Our target is a bacterial anti-sigma factor antagonist.

Here is its sequence: MASNFTITFEKGIVKIDLPSRLDATNTEGLQNDLKQFIGKKVEKLVFIATNLEYISSAGLRVIIFAKQKIGVDAHIFLIGASDAILNVVKMSGLDNFMTIQDSF

And here is the minibinder we start from: SSIEEKALKILRKMLRELHQELEKKRRKNGGKLTKKDRRELRKLYKKLFDKMIDIAEILAEEGGKDEIDKALEKFIELRKEFQ

Backbone model:
């Protein structure tokens, strides 16, 4: 049981409920779970970050993976991120391809 | 693999470019960055980050995830120096 991520796909929307940490211990599991959406028509890719307290470089890489493999033509959202998470996202440059919102 | 080696060389060269530009601008102004310097460094960072995204895709397919993670850490560390 490598993955504990809640992921839904309905009506072209992939929603990913991120846990409190996204780091090297769980990013491979998330990436493996996301592979099921490769080749599907995804209109919106939504990262629910309301519980997210920490993200490492491995976490950033998995978001990049999702963008590249699933979200090429999708509108990508980061929802409910704390100031700490927003600082990491903006400093890394990921905000260049995400819409940052409090709610979806 | 040869593809992985080439991708890693490009990634390292990109990090070196960012670091060298940062240090060049610091030396010019006695260790301080002007507002213009910061804007130019941000533009360079954005260009390199876009390329890094492409390189990360190649490396992920070749098994280079650890090297991507290390590069991201270093890019972010450098980025913090010219907020």
């Amino acid at each position: 049981m490598a993955s504990n991520f809640t992921i839904t796909f309905e009506k072209g929307i992939v929603k990913i409920d991120l846990p409190s940490r996204l780091d090297a211990t769980n990013t491979e599991g998330l990436q493996n779970d996301l592979k099921q959406f490769i080749g599907k028509k995804v209109e919106k890719l939504v990262f629910i970050a309301t519980n997210l307290e920490y993200i490492s470089s491995a976490g950033l890489r998995v978001i990049i993976f999702a963008k590249q493999k699933i979200g090429v033509d999708a509108h990508i959202f980061l929802i409910g991120a704390s100031d700490a998470i927003l600082n990491v996202v903006k400093m890394s440059g990921l905000d260049n391809f995400m819409t940052i919102q409090d709610s979806f | 693999s040869s593809i992985e080696e080439k991708a890693l060389k490009i990634l390292r060269k990109m990090l070196r470019e960012l670091h060298q530009e940062l240090e060049k601008k610091r030396r010019k102004n006695g260790g301080k960055l002007t507002k213009k310097d910061r804007r130019e460094l941000r533009k360079l960072y954005k260009k390199l980050f876009d390329k890094m995204i492409d390189i990360a895709e190649i490396l992920a397919e070749e098994g280079g995830k650890d090297e991507i993670d290390k590069a991201l850490e270093k890019f972010i560390e450098l980025r913090k120096e010219f907020q």

Every structure and every effect on binding you will see is a computer's prediction, and none has been measured.

We begin with the binder variant Lys46Leu/Met52Ala/Glu61Phe, for which binding probably deteriorates sharply. All three positions lie in helix 2. Lys46 and Met52 only graze the target, while Glu61 forms a salt bridge with the target's Lys69, which phenylalanine cannot do. That loss may matter, but the variant has no reliable bound structure, and we cannot separate the mutations.

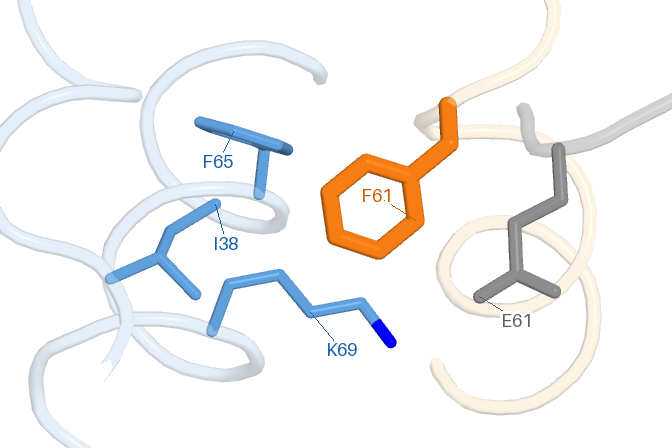
Glu61Phe near the target's Phe65 and Lys69, with the old side chain gray, the new one orange and target residues blue. The close-ups each come from a single predicted structure, whose polar contacts are dashed; the description keeps to bonds found in a majority of the models.

Where Asp69Asn is made, the binder's predicted affinity falls steeply. Asp69, in helix 3, sits against the target's Ser57 and Ala58 and pairs with its Arg61. Asparagine keeps the shape but drops the charge, which this particular design may depend on. No convincing complex emerges, so we stay with the start.

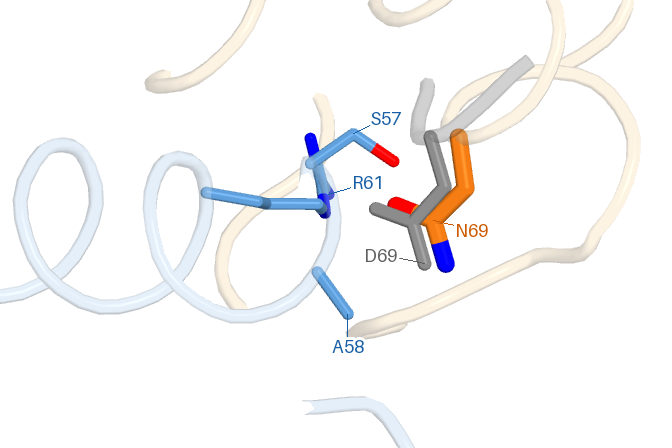
Asp69Asn with the target's Ser57, Ala58 and Arg61.

When you put Leu72Gln into the binder, computed affinity also drops a long way. Leu72, a turn further along helix 3, nestles against the target's Ser57, Arg61 and Ile64. Glutamine finds no settled fit, plausibly because burying a polar amide there costs more than it returns.

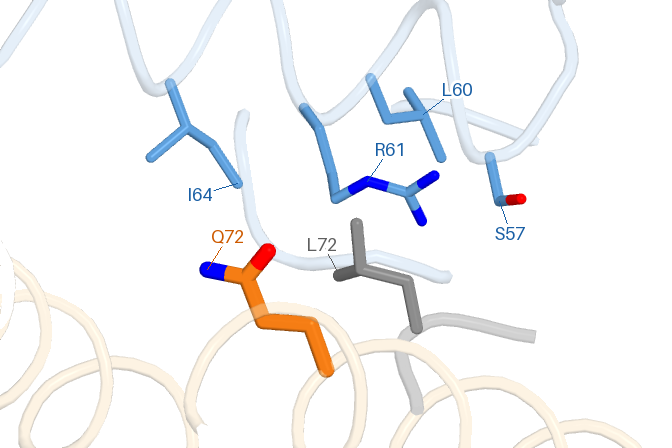
Leu72Gln among the target's Ser57, Leu60, Arg61 and Ile64.

The binder with Tyr45Trp/Ile53Val/Glu73Arg should bind far less avidly than the best design so far. Tyr45 hydrogen-bonds to the backbone of target Ser92, Ile53 rests on target Ile64, Gln68 and Phe97, and Glu73 hydrogen-bonds to target Ser57. We have enlarged a ring, shortened a hydrophobic side chain and reversed a charge, and any of these could explain why the placement becomes uncertain.

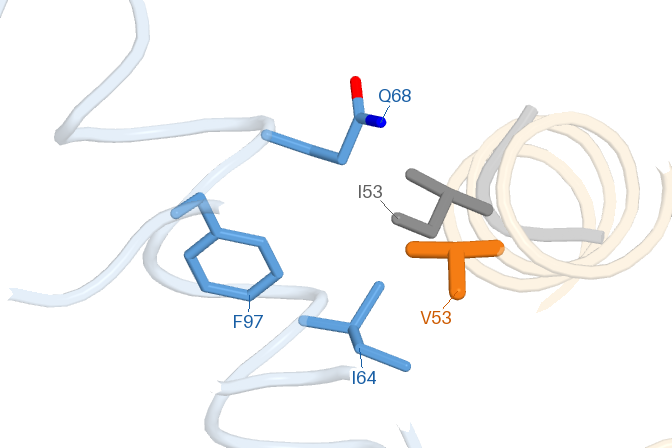
Ile53Val, overlaid on the earlier complex, near the target's Ile64, Gln68 and Phe97.

With Tyr45His applied, predicted binding is greatly enhanced. The hydrogen bond from this helix 2 position moves from the backbone of target Ser92 to that of Met91. Nearby, the binder's Lys46 gains a backbone hydrogen bond with target Asn96, and its Phe49 reaches target Ile64 and Asn96. Perhaps the smaller ring lets the helix settle better. We carry His45 forward.

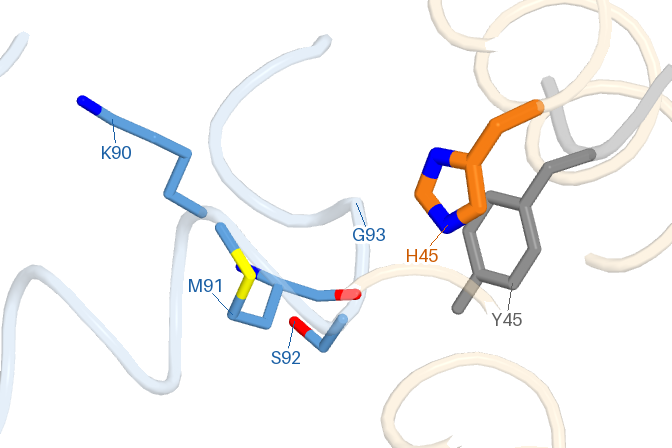
Tyr45His beside the target's Met91, Ser92 and Gly93.

If Lys46Thr/Asp69Glu/Glu73His were made next, binding would probably be badly compromised. These positions supply the new bond to target Asn96, the salt bridge to Arg61 and the hydrogen bond to Ser57. Glutamate preserves the charge at 69 but changes its reach. Without a dependable structure, we cannot say which mutation matters.

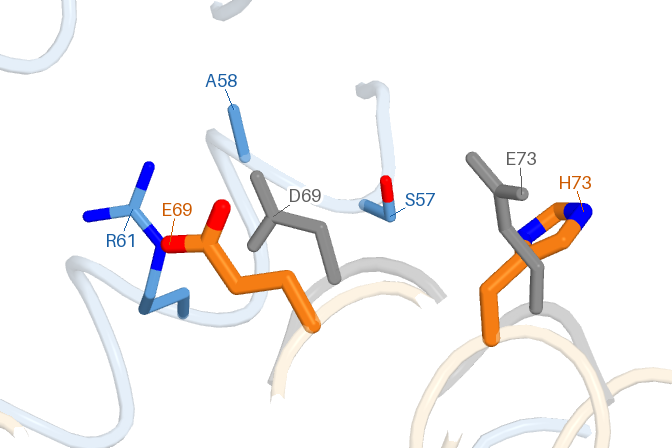
Asp69Glu and Glu73His, overlaid on the earlier complex, by the target's Ser57, Ala58 and Arg61.

For the Lys46Pro/Glu57Asp/Glu73Ile variant, binding probably deteriorates severely. Proline tends to disrupt helices, and isoleucine cannot replace Glu73's side-chain hydrogen bond to target Ser57. Aspartate shortens the acid that pairs with target Lys69. The first two are natural suspects, though the complex is too uncertain to tell.

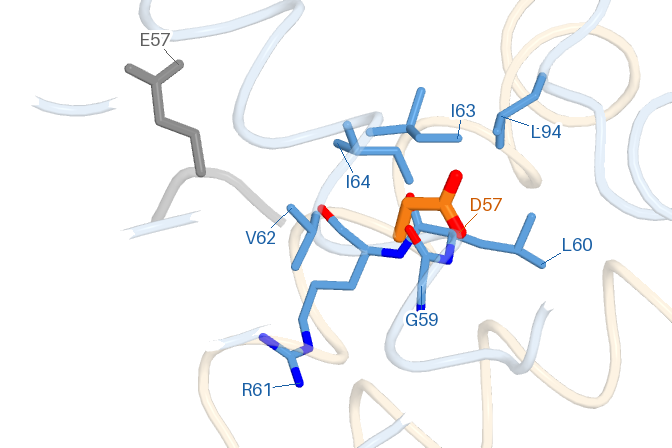
Glu57Asp, overlaid on the earlier complex, with target residues including Leu60, Arg61 and Ile64.

Where Asp69His/Ile76Asn/Lys80Ile is made, modelled affinity plunges. Helix 3 gives up its acid facing target Arg61, turns polar where Ile76 covers target Met91 and Ser92, and shortens the side chain at 80 that also lies on Met91. Disturbing both patches may be why no clear binding mode survives.

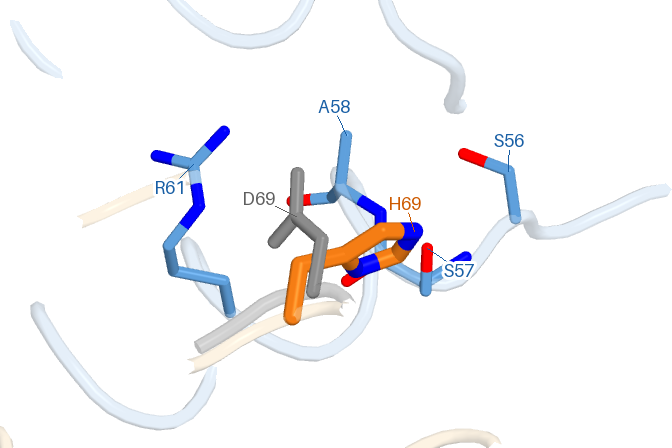
Asp69His, overlaid on the earlier complex, near the target's Ser57, Ala58 and Arg61.

When you put Ile53Trp/Asp69Trp/Arg79Tyr into the binder, predicted affinity falls heavily. Bulky rings replace side chains that lie against the target's Ile64, Arg61 and Met91, respectively. Crowding is a reasonable guess, but there is no trustworthy complex to check it against.

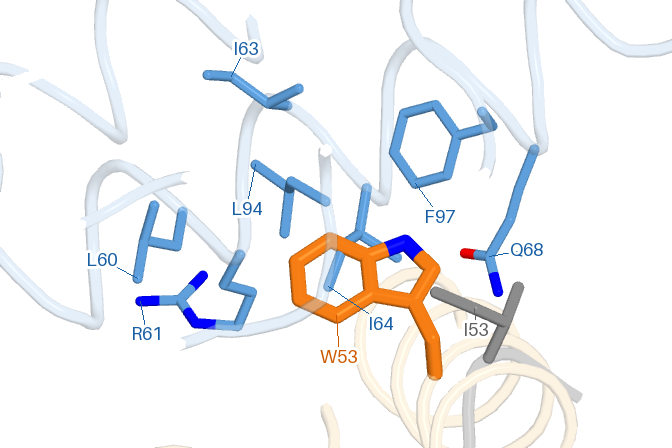
Ile53Trp, overlaid on the earlier complex, near the target's Ile64, Gln68 and Phe97.

The binder with Ala60Glu/Leu72Ile/Lys80Arg should bind more avidly than the best design so far. Ala60, in helix 2, had no lasting contact, whereas glutamate hydrogen-bonds to target Gln31 and forms a salt bridge with Arg61. Ile72 stays hydrophobic against target Leu60 and Arg61, trading Ile64 for Ser57, and Arg80 still lies on Met91. The binder's Lys46 and Phe49 lose their links to target Asn96. The new acid is an appealing explanation, but the three mutations came together, and we keep them all.

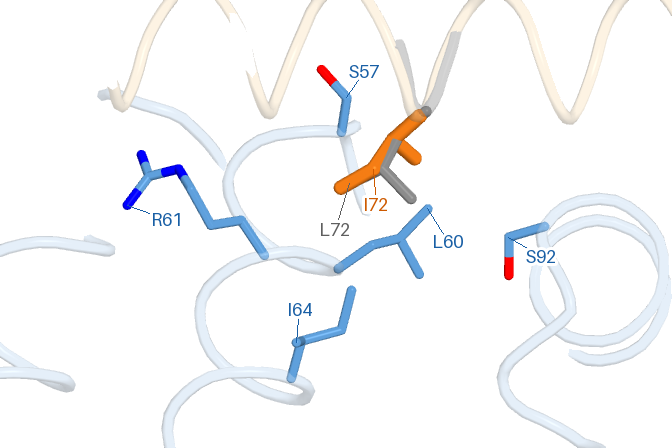
Leu72Ile among the target's Ser57, Leu60, Arg61 and Ile64.

With Glu60Ile/Ile76Glu/Arg80His applied, binding is presumably much reduced. We remove those new polar links to target Gln31 and Arg61, place a charge against its hydrophobic Met91, and shorten Arg80 beside it. Each seems a poor match, and the binder no longer has a well-defined place on the target.

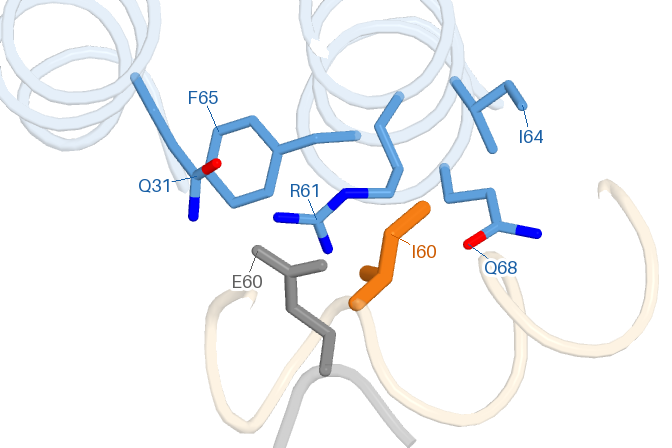
Glu60Ile near the target's Gln31, Arg61 and Phe65.

If Lys65Tyr were made, binding would probably be about the same. Lys65, in helix 3, leans on target Arg61 despite their like charges, and tyrosine keeps the contact without the repulsion. Meanwhile the binder's Glu60 gains target Phe65, and its Ile53 loses Phe97. These shifts may cancel out, and we retain lysine.

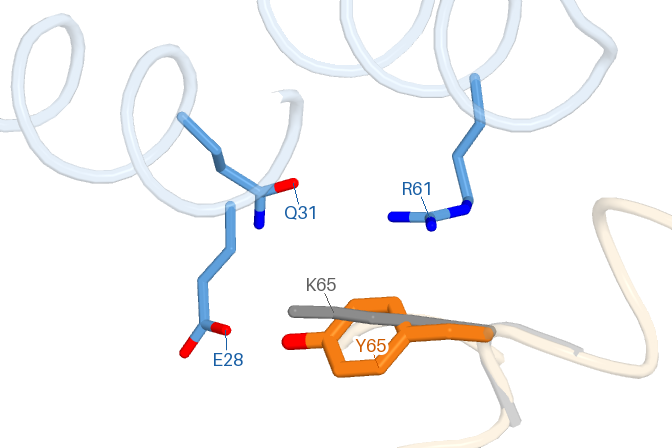
Lys65Tyr with the target's Glu28, Gln31 and Arg61.

For the Met14Leu/Ile53Leu/Asp69Asn variant, binding probably improves. Position 14, in helix 1, has no sustained target contact either way. Leu53 keeps target Ile64 and Phe97 and a backbone hydrogen bond with Gln68. Asn69 replaces the salt bridge to target Arg61 with a hydrogen bond and adds a backbone hydrogen bond with Ser57, while the binder's Glu60 picks up target Phe65.

Recall that Asp69Asn alone fared very poorly. Glu60 now offers Arg61 another acid, which may make the charge at 69 dispensable, although no variant isolates that idea. All three mutations go forward.

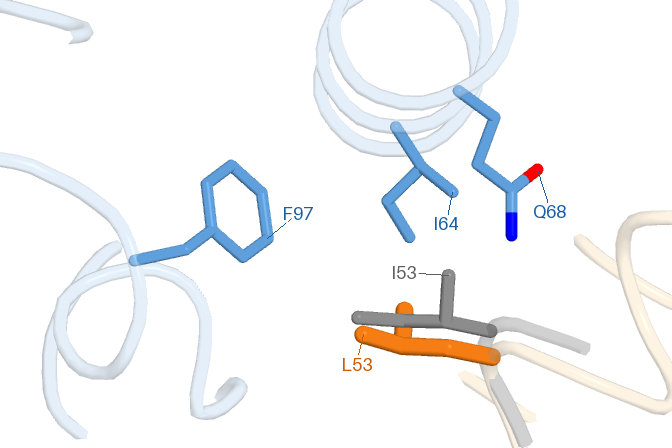
Ile53Leu against the target's Ile64, Gln68 and Phe97.

Where Phe49His/Arg79Leu/Arg80Lys is made, predicted affinity slips drastically. Phe49, in helix 2, covers the target's Ser92, Gly93, Leu94 and Phe97, a largely nonpolar patch that may suit histidine poorly. Both arginines lie on target Met91, and Arg80 now also hydrogen-bonds to Asn87. With no credible complex, the blame stays unassigned.

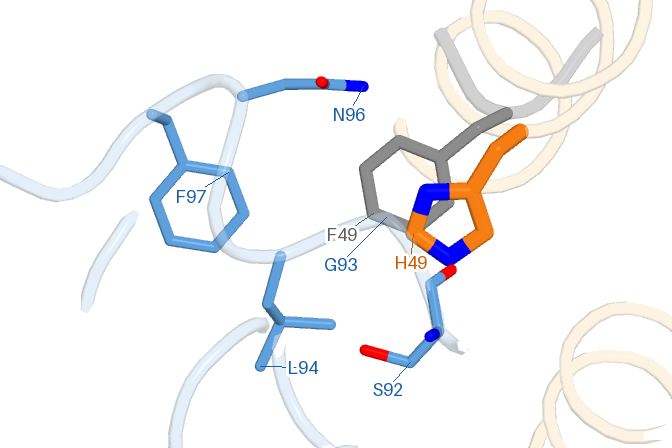
Phe49His, overlaid on the earlier complex, by the target's Ser92, Gly93, Leu94 and Phe97.

When you put Leu53Phe/Glu73Gly/Gln83Lys into the binder, computed affinity falls sharply and the fit becomes unclear. Phenylalanine may crowd the target's Ile64 and Phe97. Glycine removes the side chain that bonds to target Ser57 and could loosen helix 3, while lysine adds charge to the binder's tail beside target Met91.

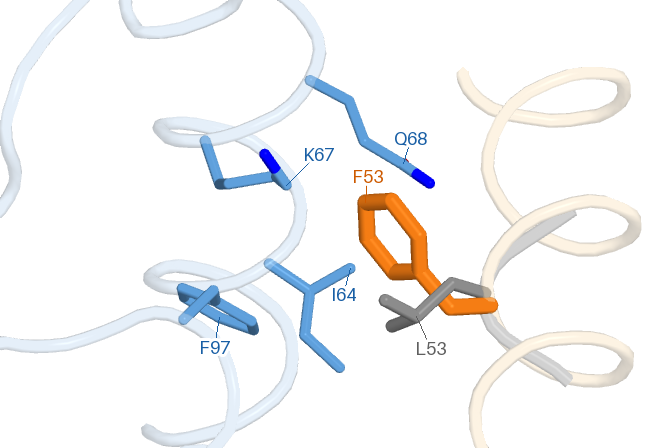
Leu53Phe, overlaid on the earlier complex, near the target's Ile64, Gln68 and Phe97.

The binder with Glu57Asp should bind about as avidly as the best design so far. The shorter acid still touches target Gln68 and pairs with Lys69, and the binder's Phe49 gains target Ile64. This suggests the other mutations caused the trouble when Glu57Asp accompanied Lys46Pro, though the background has since changed. We keep glutamate.

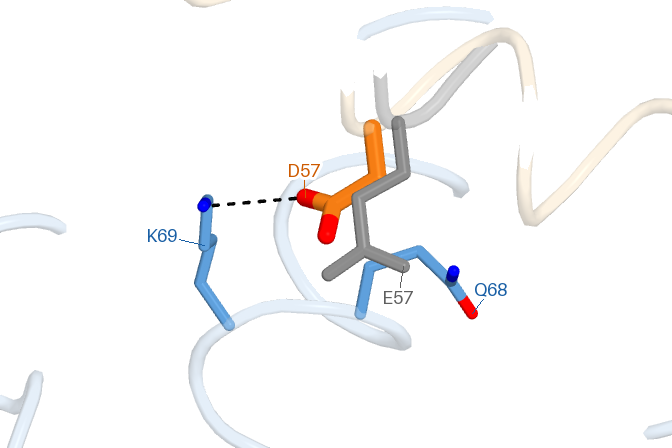
Glu57Asp with the target's Gln68 and Lys69.

So the best design overall carries Met14Leu/Tyr45His/Ile53Leu/Ala60Glu/Asp69Asn/Leu72Ile/Lys80Arg, and it is predicted to bind far better than the start.

Here is its sequence: SSIEEKALKILRKLLRELHQELEKKRRKNGGKLTKKDRRELRKLHKKLFDKMLDIAEILEEEGGKDEINKAIEKFIELRREFQ

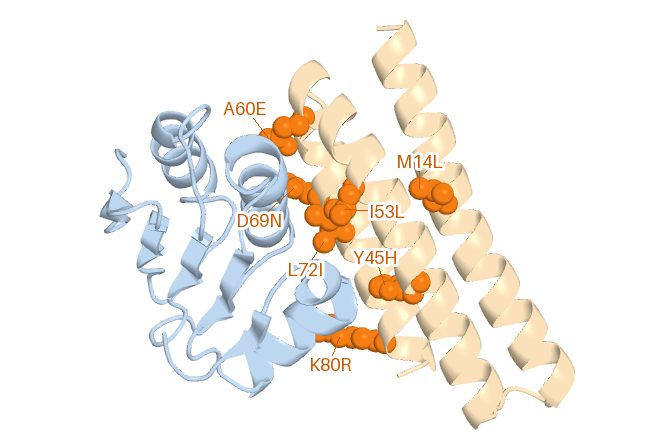
The final complex, with the target pale blue, the binder pale orange and the side chains changed from the start as orange spheres.

What does this target want? The predictions favor a hydrophobic center on binder helices 2 and 3: phenylalanine at 49 and leucine or isoleucine at 53, 72 and 76, covering the target's Leu60, Ile64, Met91, Leu94 and Phe97. They favor histidine over tyrosine at 45, although it has no steady contact in the final complex.

Around that center, they favor acids at binder positions 57 and 61 for target Lys69, and at 60 for target Arg61. Glu73 and a small hydrogen-bonding residue at 69 meet target Ser57, with asparagine succeeding only in a design that also has Glu60. Arginines at 79 and 80 lie along target Met91, and position 65 accepts lysine or tyrosine.

The predictions argue against glutamine at 72. More tentatively, since these mutations came in groups, they argue against polar residues at 49 and 76, bulky rings at 53 and 69, giving up Glu73, and proline or glycine within the binding helices.